# Fitting a helical minibinder to CsiV

A binder to this site on the peptidoglycan-binding protein CsiV, from Methylococcaceae, faces a problem of mixed chemistry. It has to cover aromatic and aliphatic side chains spread over a helix, strands and loops, while accommodating the charges and backbone groups among them. Every structure and effect described here is computed, and none comes from a binding measurement.

Target sequence: MMTVRALFFSLVMELFSGLVWAEDRAYQVELIVFTQNFPNTELFDQTESKITWPAGITEISDQQRATNTTLDESLSLLSKSPNYRVIKYASWVQKLAAVNAGVPVRIRSTDGQLHGYLQLLQEQTLRVNVEFEYPSGLSDNLGNMILYRLNEKRSVKLGDIYYLDHPRIGAIVKVSAL

The starting minibinder, 67 residues long, meets the target with two helices: MSIREKRKKLKKILEALLQAMDRLKRAREEGEDGDDDDDEYEEVEENLESIEEEFEEFPEELMEESQ

Predicted complex (target, then binder):
Amino acid sequence: MMTVRALFFSLVMELFSGLVWAEDRAYQVELIVFTQNFPNTELFDQTESKITWPAGITEISDQQRATNTTLDESLSLLSKSPNYRVIKYASWVQKLAAVNAGVPVRIRSTDGQLHGYLQLLQEQTLRVNVEFEYPSGLSDNLGNMILYRLNEKRSVKLGDIYYLDHPRIGAIVKVSAL
Amino acid sequence: MSIREKRKKLKKILEALLQAMDRLKRAREEGEDGDDDDDEYEEVEENLESIEEEFEEFPEELMEESQ
Repeated sequence: MMTVRALFFSLVMELFSGLVWAEDRAYQVELIVFTQNFPNTELFDQTESKITWPAGITEISDQQRATNTTLDESLSLLSKSPNYRVIKYASWVQKLAAVNAGVPVRIRSTDGQLHGYLQLLQEQTLRVNVEFEYPSGLSDNLGNMILYRLNEKRSVKLGDIYYLDHPRIGAIVKVSAL
Repeated sequence: MSIREKRKKLKKILEALLQAMDRLKRAREEGEDGDDDDDEYEEVEENLESIEEEFEEFPEELMEESQ
């Protein structure tokens, strides 16, 4: 007594299974931010913040913090080198809908001077967007503090390390699937 | 080679070093059962040694030239 209705329901259930069972993806993000002090001839003249703050920015909660870190050797390398100074190391977990911008995460340094955010973006590829600003300690001819700005959007492969560069600051980012 | 070009070279050296260190760590964790067919592991070690030498020498050389 297998009827056309039973066959139709079976086909519909197969179609809905693909739509209903789509899940958010969880990622671990690891971030090192550092300053660097090598000879440089680029001129810096930014004195006002240019960060475009995304809506819904949040702080990393204690529940999001991850304890299984993989960048300890990278951190050690930078800490031993006299021309680098690590100012932030963070590892956290966040979920991202399959096609959406992730919740942007506010990034602050331990010295209180770094301002910015990191945001995961799931577009055609997984992307990391950072905007960081850090005071140079130098002033322009009007007495305004010059800001260093690291502004990068990078397509990333899961599990790979990426170095986001600026002449005076840098960021190391790794995004892993959970 | 200009200072700008030297700084871009330093960026490439640092990025390559970070990636090689991470690859070696992953290979060691995966190769614990002693399989002799680990050609990638040996290549990563050789590549790491070369990059480490560049990273030790080039930053010092760059700083000295700026004096």

Each variant is made from the working design, the best so far, and is compared with it. Changes are always made in the binder.

## Helix 1 and the target's helix

The first variant combines M21I, K25L and S66G. In helix 1, M21 rests on target E73 and L77, and K25 grazes target T69, T70 and E73. In helix 2, S66 lies against target P39. The variant ranks level with the working design and is not kept. I21 preserves methionine's contacts, while L25 and G66 only brush target T70 and P39. Binder L18 gains target I161, but several other contacts disappear, so gains and losses may cancel.

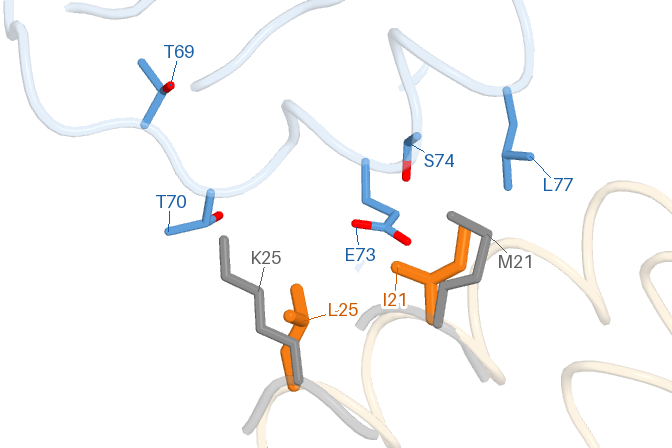
M21I and K25L near target T69, T70, E73, S74 and L77, with old side chains gray, new ones orange and target residues blue. Only one of the repeated predictions is pictured each time, with dashes for its possible hydrogen bonds; a bond that most other predictions lack is treated as absent in the text.

L18W changes a helix 1 leucine that sits against target S74 and I172. The predicted effect is strongly negative, and the binder can no longer be placed reliably. The likely reason is size: a space between the target's helix and strand that suits leucine may not admit a rigid indole.

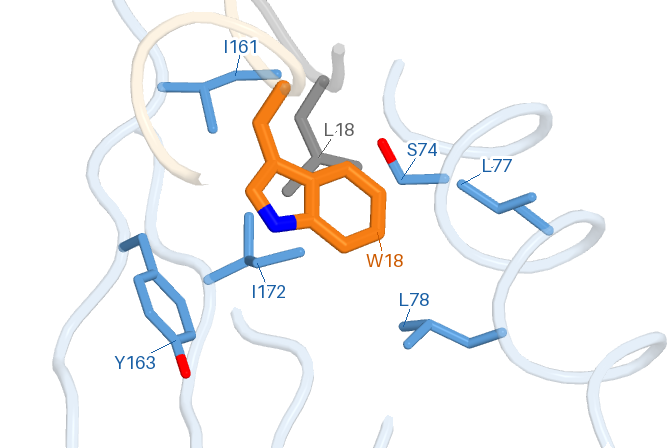
L18W among target S74, L77, L78, I161, Y163 and I172.

The next variant pairs L14F with S66G. L14, in helix 1, touches target Y84 and Y163, and S66 touches target P39. It scores far below the working design. F14 keeps Y163 and reaches target F34, L77 and L78, but leaves Y84, and G66 only skims the loop. In helix 2, F55 loses target L77, and L62 and M63 lose target F38. In this setting the pair seems to unsettle helix 2, although neither change is isolated.

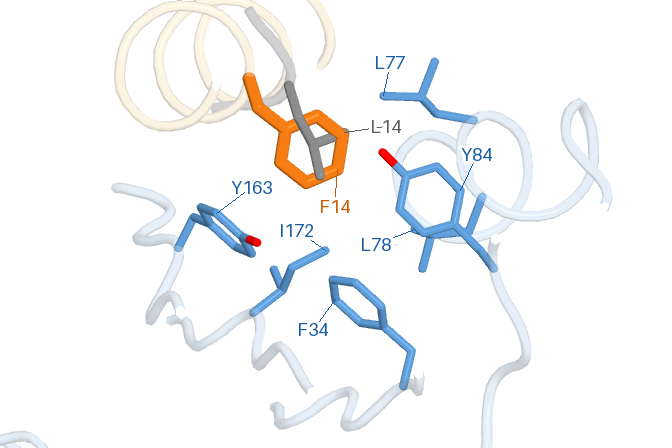
L14F among target F34, L77, L78, Y84, Y163 and I172.

## The strand beside target Y163

E15Y and K25L both fall in helix 1. E15 lies on target Y163 and hydrogen bonds to its backbone, while K25 has only glancing contacts around target T70. This variant ranks better and becomes the working design. Y15 covers target I161, Y162 and Y163 and hydrogen bonds to the I161 backbone, and L25 settles on target T70. The added nonpolar contact probably outweighs the loss of two polar links, binder R4 to target E42 and binder Q19 to target I161. K25L brought no gain in its earlier combination, which points toward the tyrosine without proving it.

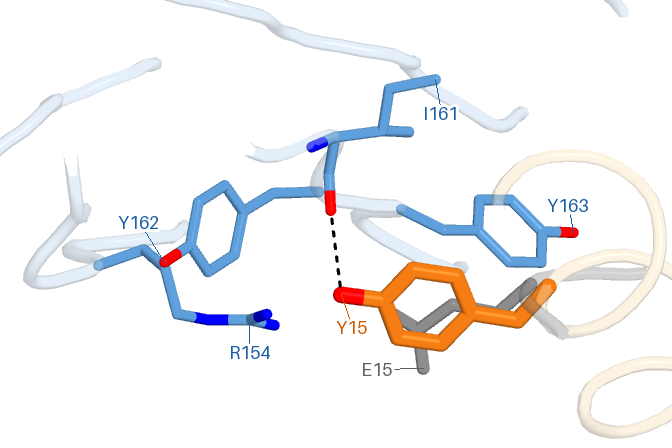
E15Y beside target R154, I161, Y162 and Y163.

Y15W, D22F and L25H alter that same stretch. Y15 lies along the target strand, D22 touches target I161 and forms a salt bridge with target K174, and L25 covers target T70. Together they have a large negative predicted effect. W15 keeps the packing but not the hydrogen bond, F22 keeps I161 but cannot pair with lysine, and H25 finds no stable partner. The lost salt bridge is a plausible cause, though any of the three changes could contribute.

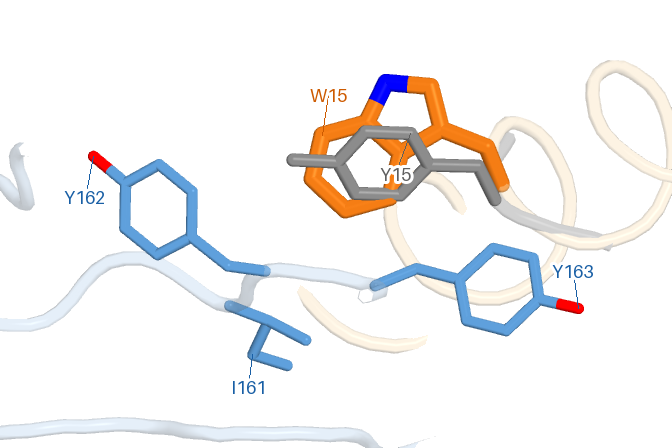
Y15W against target I161, Y162 and Y163.

## The target's P39 loop and the surface around Y84

I3V and F55N change one residue in each helix. I3 meets target P39, N40 and T41, and F55 spans target L77, S81 and Y84. The variant ranks far worse, with no dependable bound structure. Replacing a phenyl ring with a small polar amide on a largely nonpolar surface is the more drastic change and the likelier cause, but the shorter valine cannot be excluded.

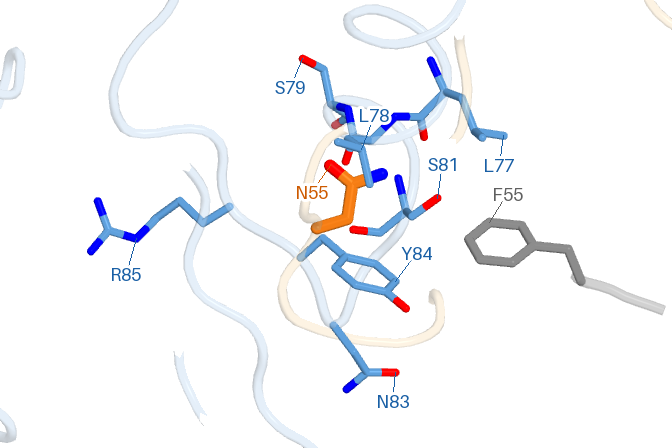
F55N near target L77, S81 and Y84, with the variant overlaid on the earlier design's pose.

I3L changes the shape of the residue on target P39, N40 and T41, and Y15F accompanies it, removing the hydroxyl from the ring that lies along target I161 to Y163. The predicted effect is neutral, and the working design stands. L3 gives up N40, while F15 gives up Y162 and the backbone hydrogen bond. That bond therefore seems dispensable when a ring still covers I161 and Y163.

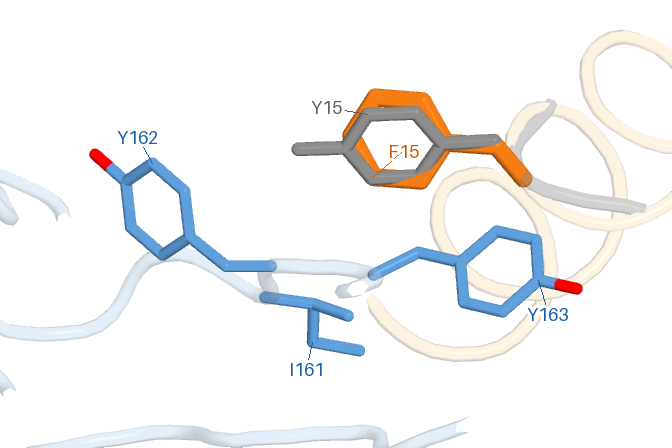
Y15F alongside target I161, Y162 and Y163.

R7K, L14Y and R26L are spread along helix 1. R7 forms a salt bridge with target D165 and touches P167, and L14 contacts target L78, Y84 and Y163. R26 hydrogen bonds to the target's G159 backbone, close to the like charge of K174. This combination scores far below the working design, and its placement is uncertain. Lysine may not reproduce arginine's reach, tyrosine may bury an unpaired hydroxyl, and leucine's side chain cannot hydrogen bond. These possibilities cannot be separated.

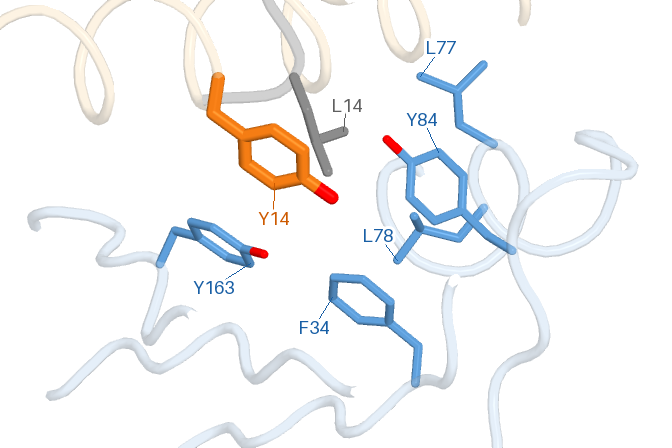
L14Y surrounded by target F34, L77, L78, Y84 and Y163.

S66G now comes alone, removing the side chain that touches target P39. It ranks about the same and is not adopted. Glycine hardly reaches the proline, so this contact appears to matter little. The earlier setback with L14F is thus unlikely to be due to glycine alone.

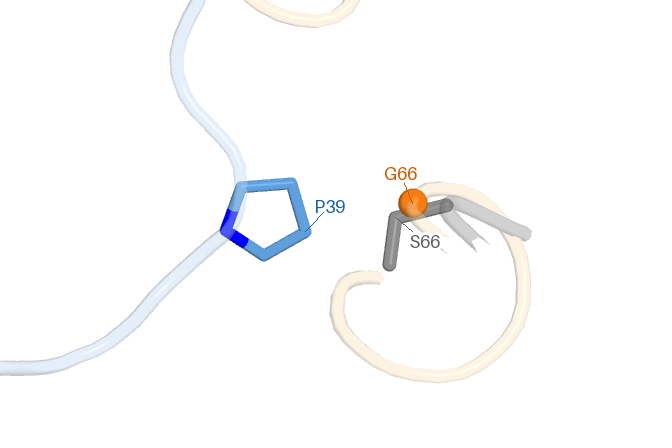
S66G next to target P39.

R7V replaces the arginine that pairs with target D165 and lies against P167. On its own it has a strongly negative predicted effect, leaving the binder without a well-defined position. A short, uncharged valine cannot make the salt bridge, and its branching suits a helix less well. Arginine probably anchors this end of helix 1, a reading that also fits the variant containing R7K.

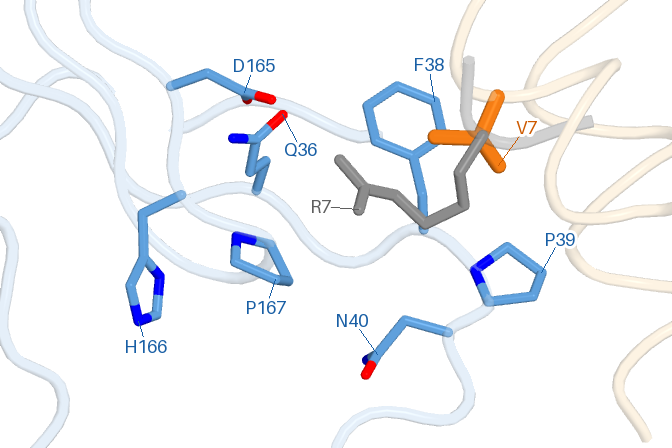
R7V near target F38, N40, D165 and P167.

L14F, E52F and P59A involve both helices. L14 touches target L78, Y84 and Y163. In helix 2, E52 has no lasting target contact and P59 rests on target F38. The variant scores above the working design and replaces it. F14 holds all of leucine's partners and adds target F34, F52 takes up target L77 as binder F55 leaves it, and A59 stays on F38. The same L14F was part of a much poorer variant earlier, so its value seems to depend on its surroundings. F52 may make up for the contact that F55 loses in both cases, and alanine may steady the helix, but the credit belongs to the set.

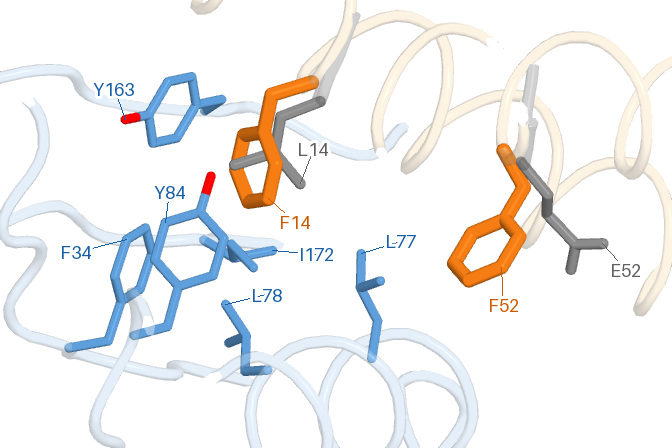
L14F and E52F with target F34, L77, L78, Y84, Y163 and I172.

S66D puts a negative charge on the residue beside target P39. The ranking is essentially unchanged, and serine stays. D66 touches the proline much as serine does, probably leaving its carboxylate in solvent.

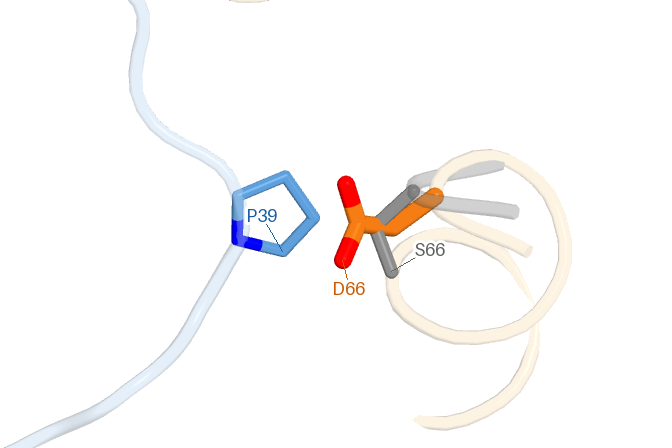
S66D beside target P39.

S66A instead removes the hydroxyl from that same neighbor of target P39. This variant scores about even with the working design and is not retained. A66 makes no consistent target contact, which supports the view that this position contributes little.

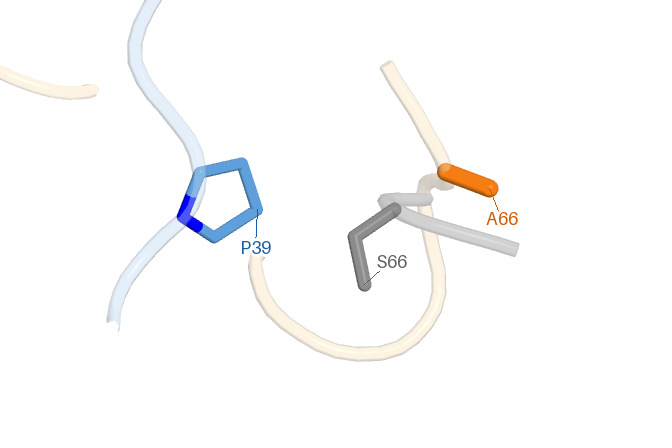
S66A close to target P39.

L10Y and L62N change two leucines that meet target F38, one from each helix, with L62 also touching target P39. The predicted effect is negative. Y10 keeps F38, adds packing on target Q36 and Y163, and hydrogen bonds to target Q36 and Y84. However, N62 loses P39, and among other shifts binder F14 leaves Y84 and binder A59 leaves F38. The new hydrogen bonds apparently do not repay the disturbed nonpolar packing, whichever change is responsible.

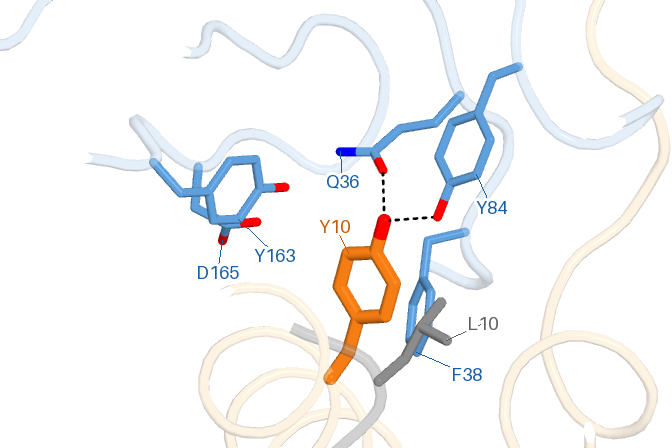
L10Y among target Q36, F38, Y84, Y163 and D165.

## The flanks of helix 1

K11A shortens a lysine that lies against target Y163 and D165 without forming a salt bridge. This single change ranks better and is carried forward. A11 makes only faint contact with either residue, and binder M63 regains target P39. The contacts do not readily explain the gain. Alanine favors helix formation, and it may also spare the cost of confining a flexible, charged side chain.

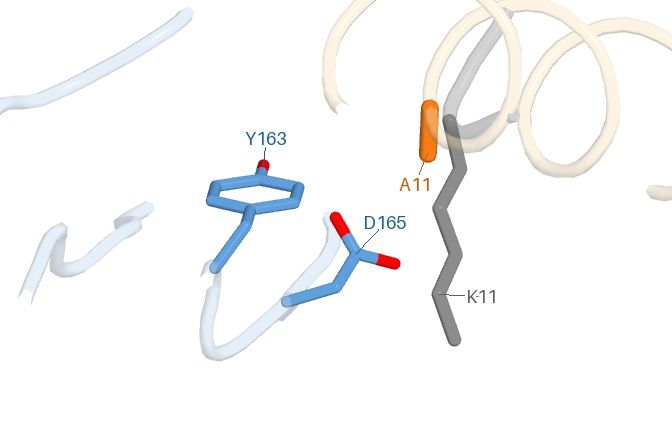
K11A next to target Y163 and D165.

M21I is next paired with D39E. M21 lies across target E73, S74 and L77, whereas binder D39, in helix 2, has no regular target partner. The predicted effect is negligible, so the working design is unchanged. I21 only grazes methionine's partners, and E39 stays clear of the target. Binder L25 shifts from target T70 to E73, and binder F14 loses target L77. This edge seems to tolerate looser packing.

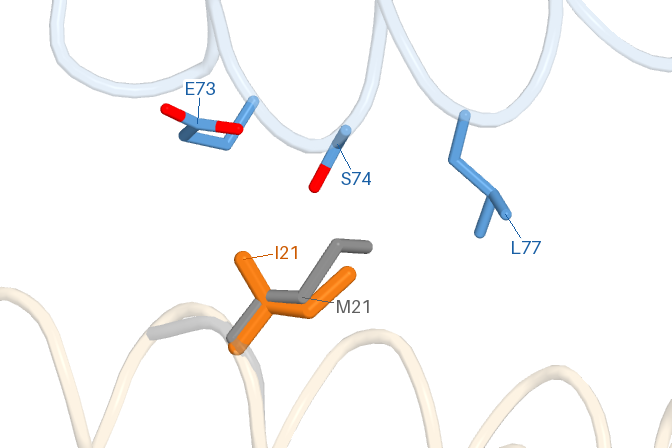
M21I facing target E73, S74 and L77.

Y15W and M21I then come together. Y15 packs against target Y162 and Y163 and hydrogen bonds to the target's I161 backbone, while M21 covers target E73, S74 and L77. The variant ranks neither appreciably better nor worse and is not kept. W15 reproduces tyrosine's contacts, including the hydrogen bond, and I21 again sits loosely. Since tryptophan is tolerated here, the earlier three-change variant containing it more probably suffered from D22F or L25H.

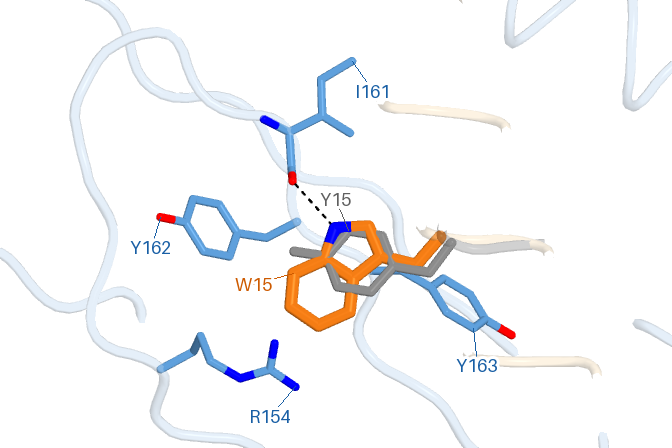
Y15W beside target R154, I161, Y162 and Y163.

## What the site favors

The best design carries K11A, L14F, E15Y, K25L, E52F and P59A. It ranks far better than the start, and its interface is predicted with confidence.

Final sequence: MSIREKRKKLAKIFYALLQAMDRLLRAREEGEDGDDDDDEYEEVEENLESIFEEFEEFAEELMEESQ

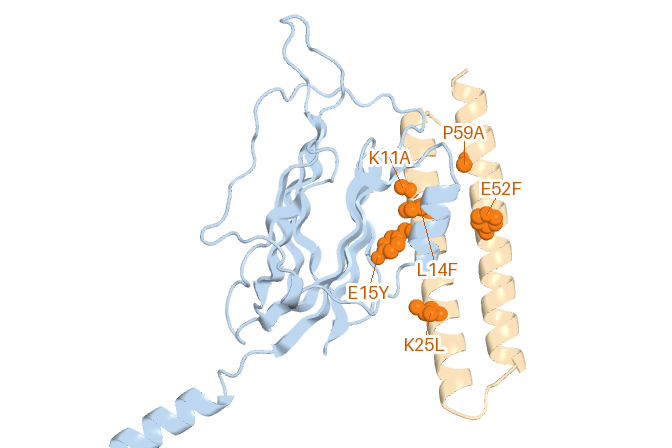
The final complex, with the target pale blue, the binder pale orange and side chains that differ from the start shown as orange spheres.

The predictions favor a nonpolar center on target F34, L77, L78, Y84, Y163 and I172. The binder covers it with leucine at 18 and phenylalanine at 55, and with phenylalanine at 14 when F52 and A59 accompany it. Position 15 suits an aromatic ring along the target strand, with tyrosine, phenylalanine and tryptophan comparable in the combinations tried. Alanine is preferred to lysine at 11, and leucines at 10 and 62 suit target F38.

Around this center, the models favor arginine at binder position 7, paired with target D165. With less direct evidence, they favor keeping D22 against target K174 and R26 beside target G159 and D160. Position 66 is permissive, and 21 accepts methionine or isoleucine.

The predictions argue most clearly against tryptophan at 18 and valine at 7. Polar replacements at 10, 14, 55 and 62, and the loss of the acid at 22, also appear in poorer variants, though always alongside other changes.